User: How can a helical binder grip a site where aromatic and other greasy side chains on strands lie beside lysines and a polar loop? The target is a cell wall-binding repeat protein from Johnsonella ignava, and the binder is a 93-residue minibinder.

Target: MGVKKILYSLVLSSTISIMSLTPAFASVKAVNADSYNWTKTTSNVWHCVNEKGENVSGWVIHDDSTYYLDKDGLMKTGWIKYKNSWYCLDEEGKLKTEQWIDNYYVNDEGKMTKIR

Starting binder: QSQFERLLRLVQQFVQQVEQAEQQGQQISQETQELYEQIEREFENVDPSPEEATFHVHAQYILEQVFQGEMSAREARRQLERLRREYERAQQQ

Predicted complex (target, then binder):
């Protein structure tokens, strides 16, 4: 997730690449957190700070997975709302995509788009 | 009254106003449009518990489907009533 601008640019600048519609270009921008400090709290919740020791909030990519951190740098699980759209993170905090979760469908960007 | 119950009532109010406009063959009023914007701001500012998150997802989905013209107000009223009953049953457990 987090490469929305690349997908948009591909649509505008080249017709040859449009048919691929790669799902890796999600609508949310994520920061690469591979170099950040991850620690597990005593409550069994992951906490993330950047290289300056500051809490990281928002979408991050770590080890090729996408996660969401709240304003205190704590990893979220389950359903979260971001910019008026809903996303679901599994029990390990990883963004779920292209699947039904109960009666809710999340697309290739992780956005809930359908209810059955 | 819980946070979800307040949001649900606001969505029901919005849908009722849209239904009245549809029945009169009119576009929604400025008041109805402002109500939509208020509800979206309230959804943006809530952090529902895990047990309540899917109710919030469902209610906001219906709100947006009606505003975008993808669901009729009449169908939305029916779905919101079903959602309300499901929520009430969940609270009794």
């Amino acid at each position: 997730m987090g490469v929305k601008k690349i997908l948009y640019s591909l649509v505008l600048s080249s017709t040859i690449s449009i048919m691929s519609l790669t799902p890796a270009f999600a609508s949310v921008k994520a920061v690469n957190a591979d170099s950040y400090n991850w620690t597990k709290t005593t409550s069994n919740v992951w906490h993330c700070v950047n290289e300056k020791g500051e809490n990281v909030s928002g979408w991050v990519i770590h080890d090729d997975s996408t996660y969401y951190l709240d304003k205190d740098g704590l990893m979220k699980t389950g359903w979260i709302k971001y910019k008026n759209s809903w996303y679901c993170l599994d029990e390990e905090g990883k963004l779920k995509t292209e699947q039904w979760i109960d009666n809710y469908y999340v697309n290739d960007e992780g956005k809930m788009t359908k209810i059955r | 009254q819980s946070q979800f119950e307040r949001l649900l009532r606001l969505v029901q109010q919005f849908v009722q106003q849209v239904e009245q406009a549809e029945q009169q063959g009119q576009q929604i009023s400025q008041e109805t449009q402002e109500l939509y914007e208020q509800i979206e701001r309230e959804f943006e500012n809530v952090d529902p518990s895990p047990e309540e998150a899917t109710f919030h997802v469902h209610a906001q989905y219906i709100l947006e489907q009606v505003f975008q013209g993808e669901m009729s107000a009449r169908e939305a009223r029916r779905q919101l009533e079903r959602l309300r009953r499901e929520y009430e049953r969940a609270q009794q457990q």

Advisor: It has to cover nonpolar surface while satisfying polar groups. The target offers W79, W86, Y104, M112 and I115 for packing, with K81, K83, N84, T113 and K114 alongside. Every structure and binding effect here is computed, not measured.

User: The first trial is V57M. V57, in the binder's helix 3, rests against target W79, W86, Y104 and M112. Is this a predicted improvement?

Advisor: Yes, a large one, and it becomes the current lead. M57 keeps those partners, and its longer, flexible side chain probably fits among the rings better. Binder V46 gains a backbone hydrogen bond to target K81, while T54 loses one to target Y104.

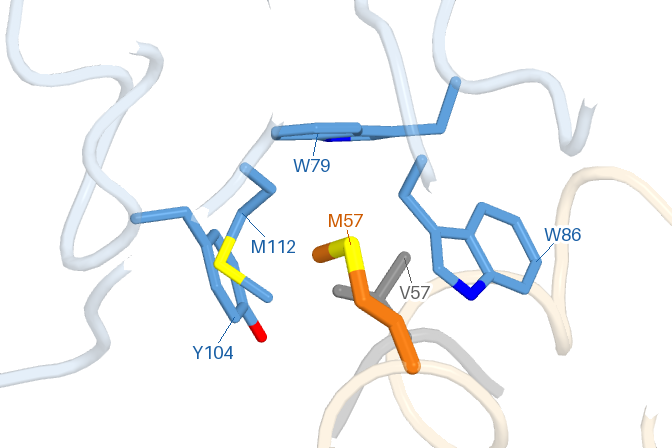
V57M (old side chain gray, new orange) among target W79, W86, Y104 and M112 (blue). Each close-up shows one of several predicted models, with close polar atoms joined by dashes; the text counts only contacts that most of the models share.

User: Next come I28L, E37L and T54H. Only T54, in helix 3, has steady contacts, with target W79 and Y104. Which is predicted to bind more tightly, variant or current lead?

Advisor: The current lead. H54 hydrogen-bonds to Y104, but the binder shifts, parting H56 from target W86 and Y61 from target M112. Those losses may outweigh the new bond.

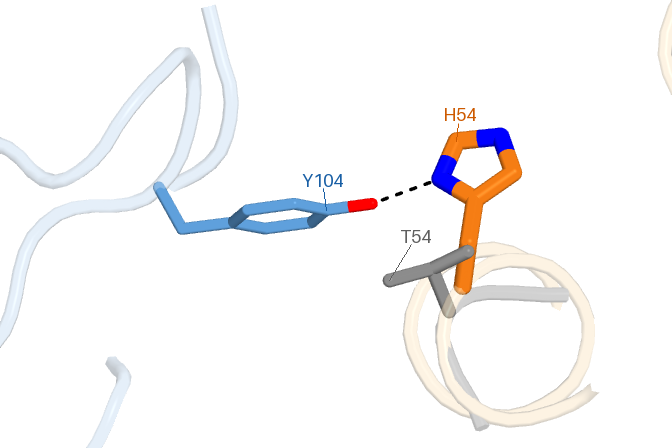
T54H by target Y104, with the old binder overlaid on the new pose.

User: Do I28L, E40M and R41Q improve predicted affinity? E40, in helix 2, hydrogen-bonds to target N84; the others lack steady contacts.

Advisor: Yes, it improves, and all three carry forward into the current lead. M40 lies against N84 and bonds to it through the binder's backbone, while binder E44 and Q60 gain bonds to N84's backbone. A snugger fit around that loop may explain it, but no mutation is isolated.

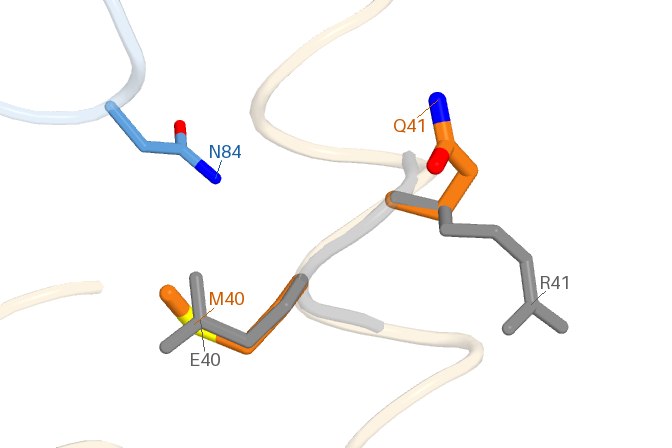
E40M and R41Q with target N84, the old binder overlaid on the new pose.

User: Would Q16E, at a helix 1 position with no lasting target contact, disrupt binding?

Advisor: No, predicted binding looks undisturbed. E16 finds no partner either, and the current lead stays.

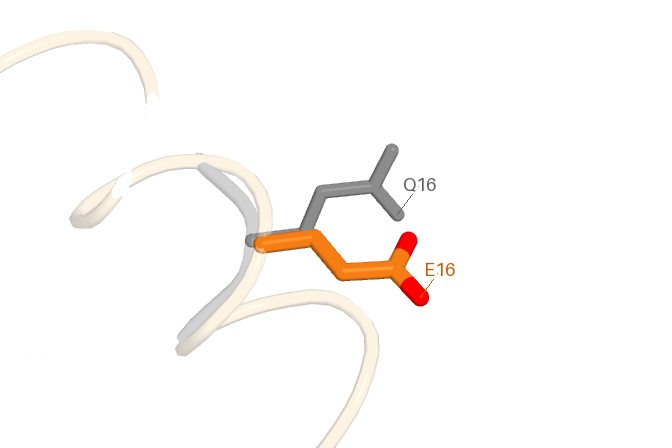
Q16E, with no target residue near enough to draw.

User: Do E5L, E37L and T54H make an improvement? Only T54 now touches the target steadily, at Y104.

Advisor: No, a large predicted regression. H54 packs against Y104 and bonds to it, yet the binder shifts again. Histidine may be too bulky here, though both setbacks also include E37L.

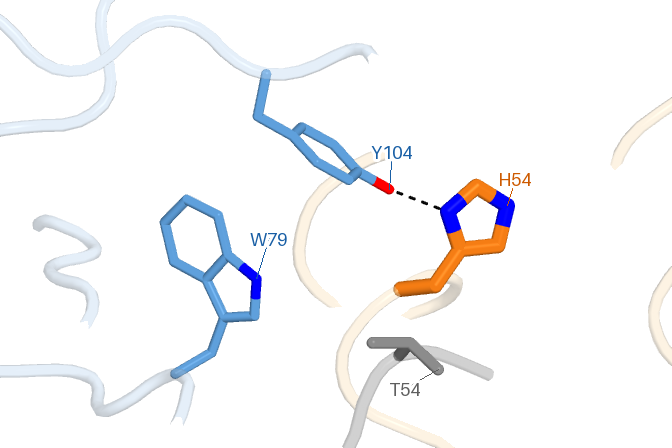
T54H beside target W79 and Y104.

User: Compare Q27M, A53E and M57F together with the current lead. Loop residue Q27 has no steady partner, A53 touches target W86, and M57 sits in the aromatic cluster. Which binds more tightly?

Advisor: The current lead is predicted to, by far. The variant cannot be placed reliably. A charge against tryptophan or a rigid ring at 57 could each spoil the fit.

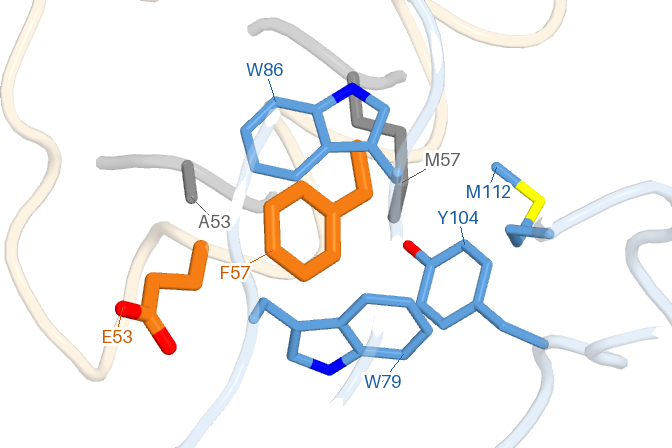
M57F and A53E with target W79, W86, Y104 and M112.

User: Does G25E, in a loop without steady target contact, improve affinity?

Advisor: No, predicted affinity is steady. The pose moves, but E25 gains no partner, and the mutation is not kept.

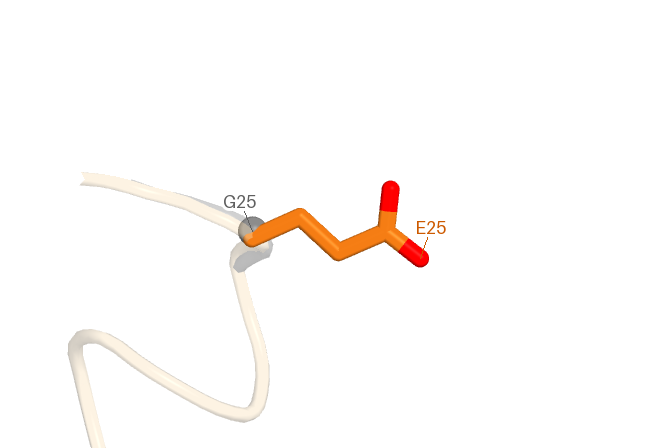
G25E, the old binder overlaid on the new pose, with no target residue near enough to draw.

User: Would V46A disrupt binding? This loop valine bonds through its backbone to target K81.

Advisor: No, modelled binding looks undisturbed. A46 keeps the bond, which needs no particular side chain. The current lead retains valine.

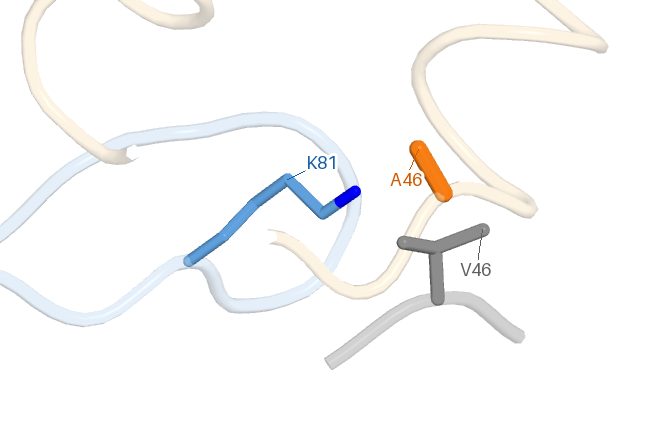
V46A beside target K81.

User: Is V46A with M57I and E64P an improvement? V46 and M57 have the contacts described, and E64, in helix 3, only grazes target N84.

Advisor: No, a large predicted regression. I57 keeps methionine's partners, but the binder shifts, and M40, E44 and Q60 lose bonds to N84. Since V46A alone is neutral, the likelier causes are proline distorting the helix or branched isoleucine fitting poorly.

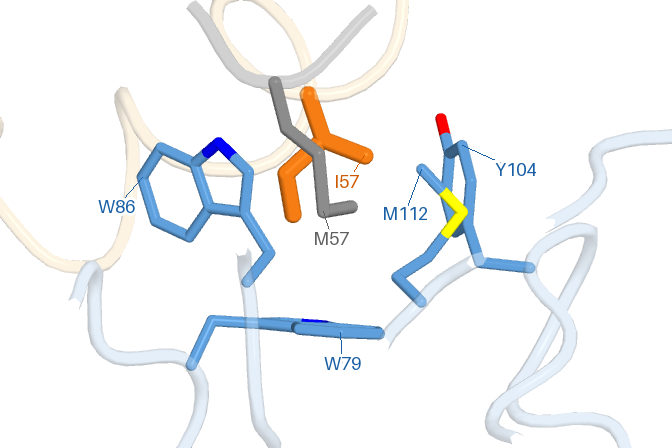
M57I among target W79, W86, Y104 and M112.

User: E22, in helix 1, has no steady target contact. Which binds more tightly, E22R or the current lead?

Advisor: Neither; they are predicted to be equivalent. R22 also lacks a partner, so the charge reversal seems immaterial and is not kept.

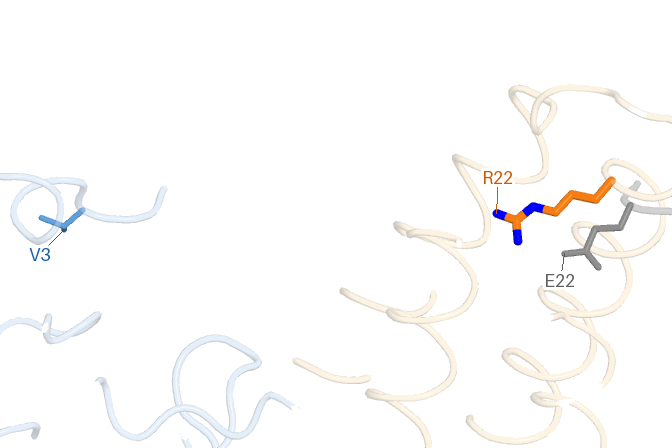
E22R near target V3.

User: Does Q27N, at that unpartnered loop position, improve affinity?

Advisor: No, computed affinity holds steady. The shorter amide forms no lasting contact, and the current lead stands.

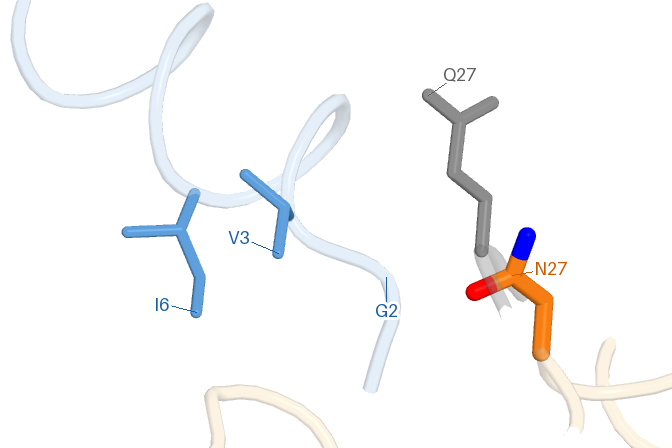
Q27N near target G2, V3 and I6.

User: Would Q27Y, F43Y and E64L disrupt binding? Q27 is unpartnered, the backbone of F43 in helix 2 bonds to target K81, and E64 brushes target N84.

Advisor: Yes, predicted binding is badly disrupted. Y43 keeps its bond, but the pose changes, and binder M40 and E44 lose bonds to N84. That loosening may be the cause, though which mutation triggers it is unclear.

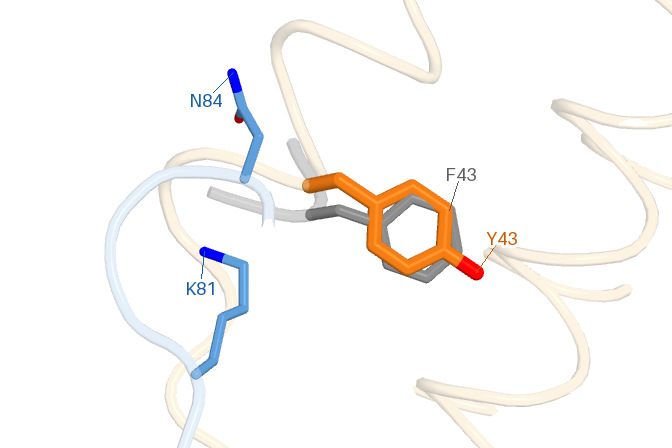
F43Y near target K81 and N84.

User: Y61, in helix 3, lies across target M112, K114 and I115. Is Y61W an improvement?

Advisor: No; predicted binding is neither better nor worse, so tyrosine stays. In a shifted pose, W61 covers the same residues and bonds to target T113's backbone. Either ring apparently serves.

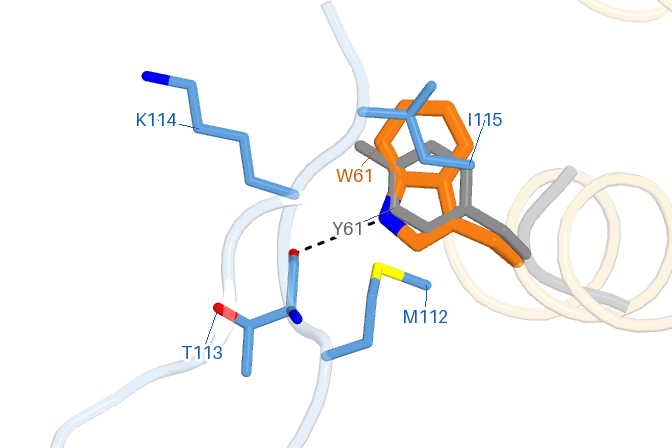
Y61W against target M112, T113, K114 and I115.

User: Compare M57R, E64D and F67L together with the current lead. M57 fills the aromatic cluster, E64 skims target N84, and F67 in helix 3 has no steady target contact. Which binds more tightly?

Advisor: The current lead, by a wide predicted margin. No trustworthy pose emerges for the variant. Burying arginine's charge is a plausible cause, though it is not tested alone.

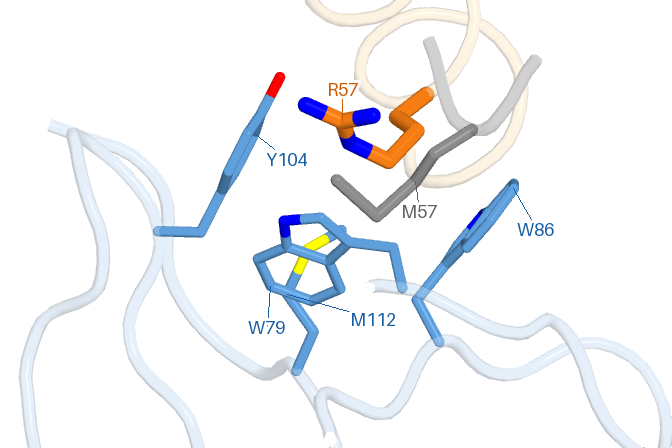
M57R with target W79, W86, Y104 and M112.

User: Does Y61E, replacing the ring over target M112, K114 and I115, improve affinity?

Advisor: No, predicted affinity drops sharply, and the binder's placement becomes uncertain. Despite the nearby lysine, this patch seems to need broad nonpolar cover, which glutamate cannot give.

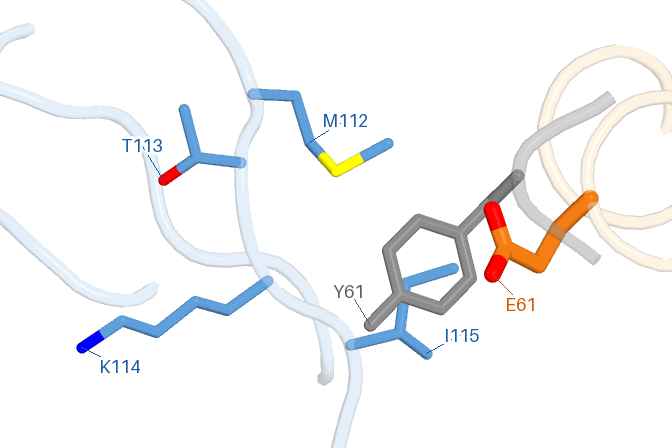
Y61E with target M112, T113, K114 and I115.

User: Would Q26E, T54H and Y61K disrupt binding? Loop residue Q26 is unpartnered, T54 touches target Y104, and Y61 covers the same patch.

Advisor: Yes, severely in the prediction. H54 still meets Y104, and K61 reaches target M112 and I115 but not K114. The binder shifts, and its H56 leaves target W86. Losing the ring and facing lysine with lysine may both hurt, as may H54.

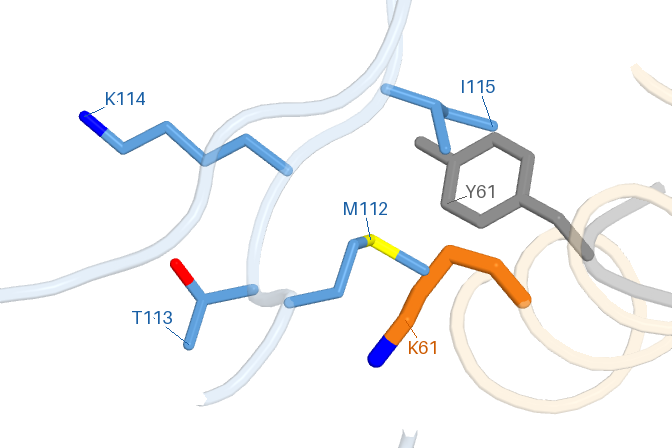
Y61K beside target M112, T113, K114 and I115.

User: Is E44Q an improvement? E44, in helix 2, packs against target K83 and N84 and hydrogen-bonds with N84.

Advisor: No, a predicted regression. Q44 still touches N84 but loses the bonds and the K83 contact. The negative charge probably helps hold this lysine-bearing loop.

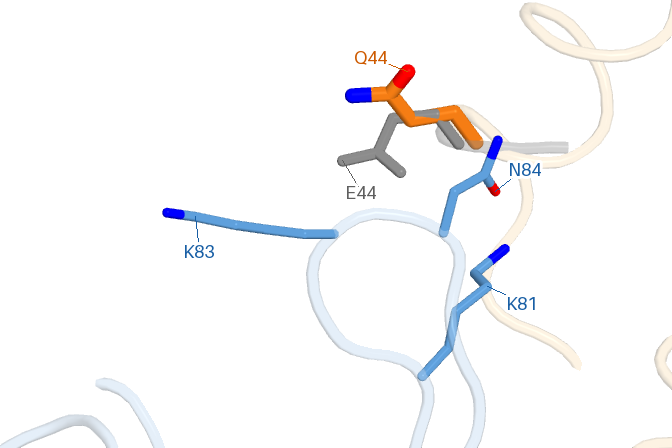
E44Q near target K81, K83 and N84.

User: Compare L28W, T54N and Q60H together with the current lead. Loop residue L28 has no steady target contact, T54 touches target Y104, and Q60 in helix 3 bonds to target W86 and N84's backbone. Which binds more tightly?

Advisor: The current lead is predicted to, by far. N54 still touches Y104, but H60 merely rests on N84, and binder M40 and E44 lose bonds to that residue as the pose shifts. Histidine may lack glutamine's reach, though the other mutations could contribute.

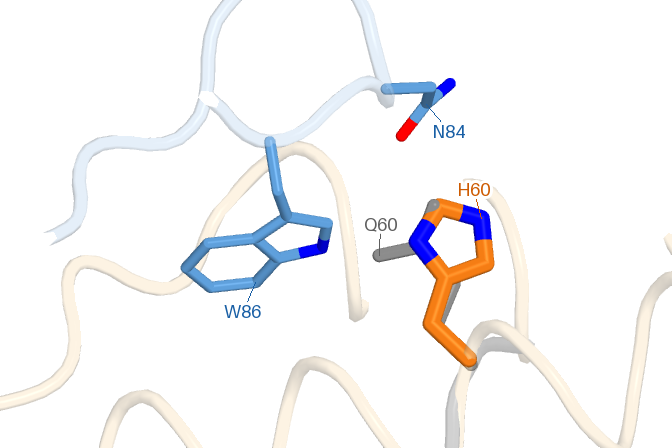
Q60H with target N84 and W86, the old binder overlaid on the new pose.

User: Which design comes out best overall?

Advisor: The one carrying I28L, E40M, R41Q and V57M. It has a confidently modelled interface and is predicted to bind far better than the start.

Final binder: QSQFERLLRLVQQFVQQVEQAEQQGQQLSQETQELYEQIMQEFENVDPSPEEATFHMHAQYILEQVFQGEMSAREARRQLERLRREYERAQQQ

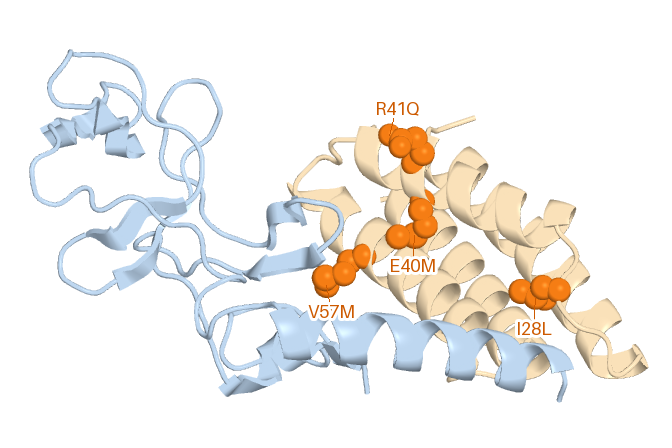
The final complex, target pale blue and binder pale orange, with changed side chains as orange spheres.

User: What does this target want from a binder?

Advisor: The predictions favor flexible, nonpolar methionine at binder position 57, among target W79, W86, Y104 and M112, and an aromatic ring at 61, over target M112, K114 and I115. Around target N84 they favor glutamate at 44 and, less certainly, methionine at 40 and glutamine at 60. Binder positions 43 and 46 hold target K81 through their backbones.

They disfavor glutamate at 61 and removing the charge at 44. Judging only from combined mutations, they also favor keeping small A53 and T54, and avoiding charge or a rigid ring at 57 and proline in helix 3. Single mutations at positions without steady contacts make little predicted difference, and an added hydrogen bond is no guarantee of a gain.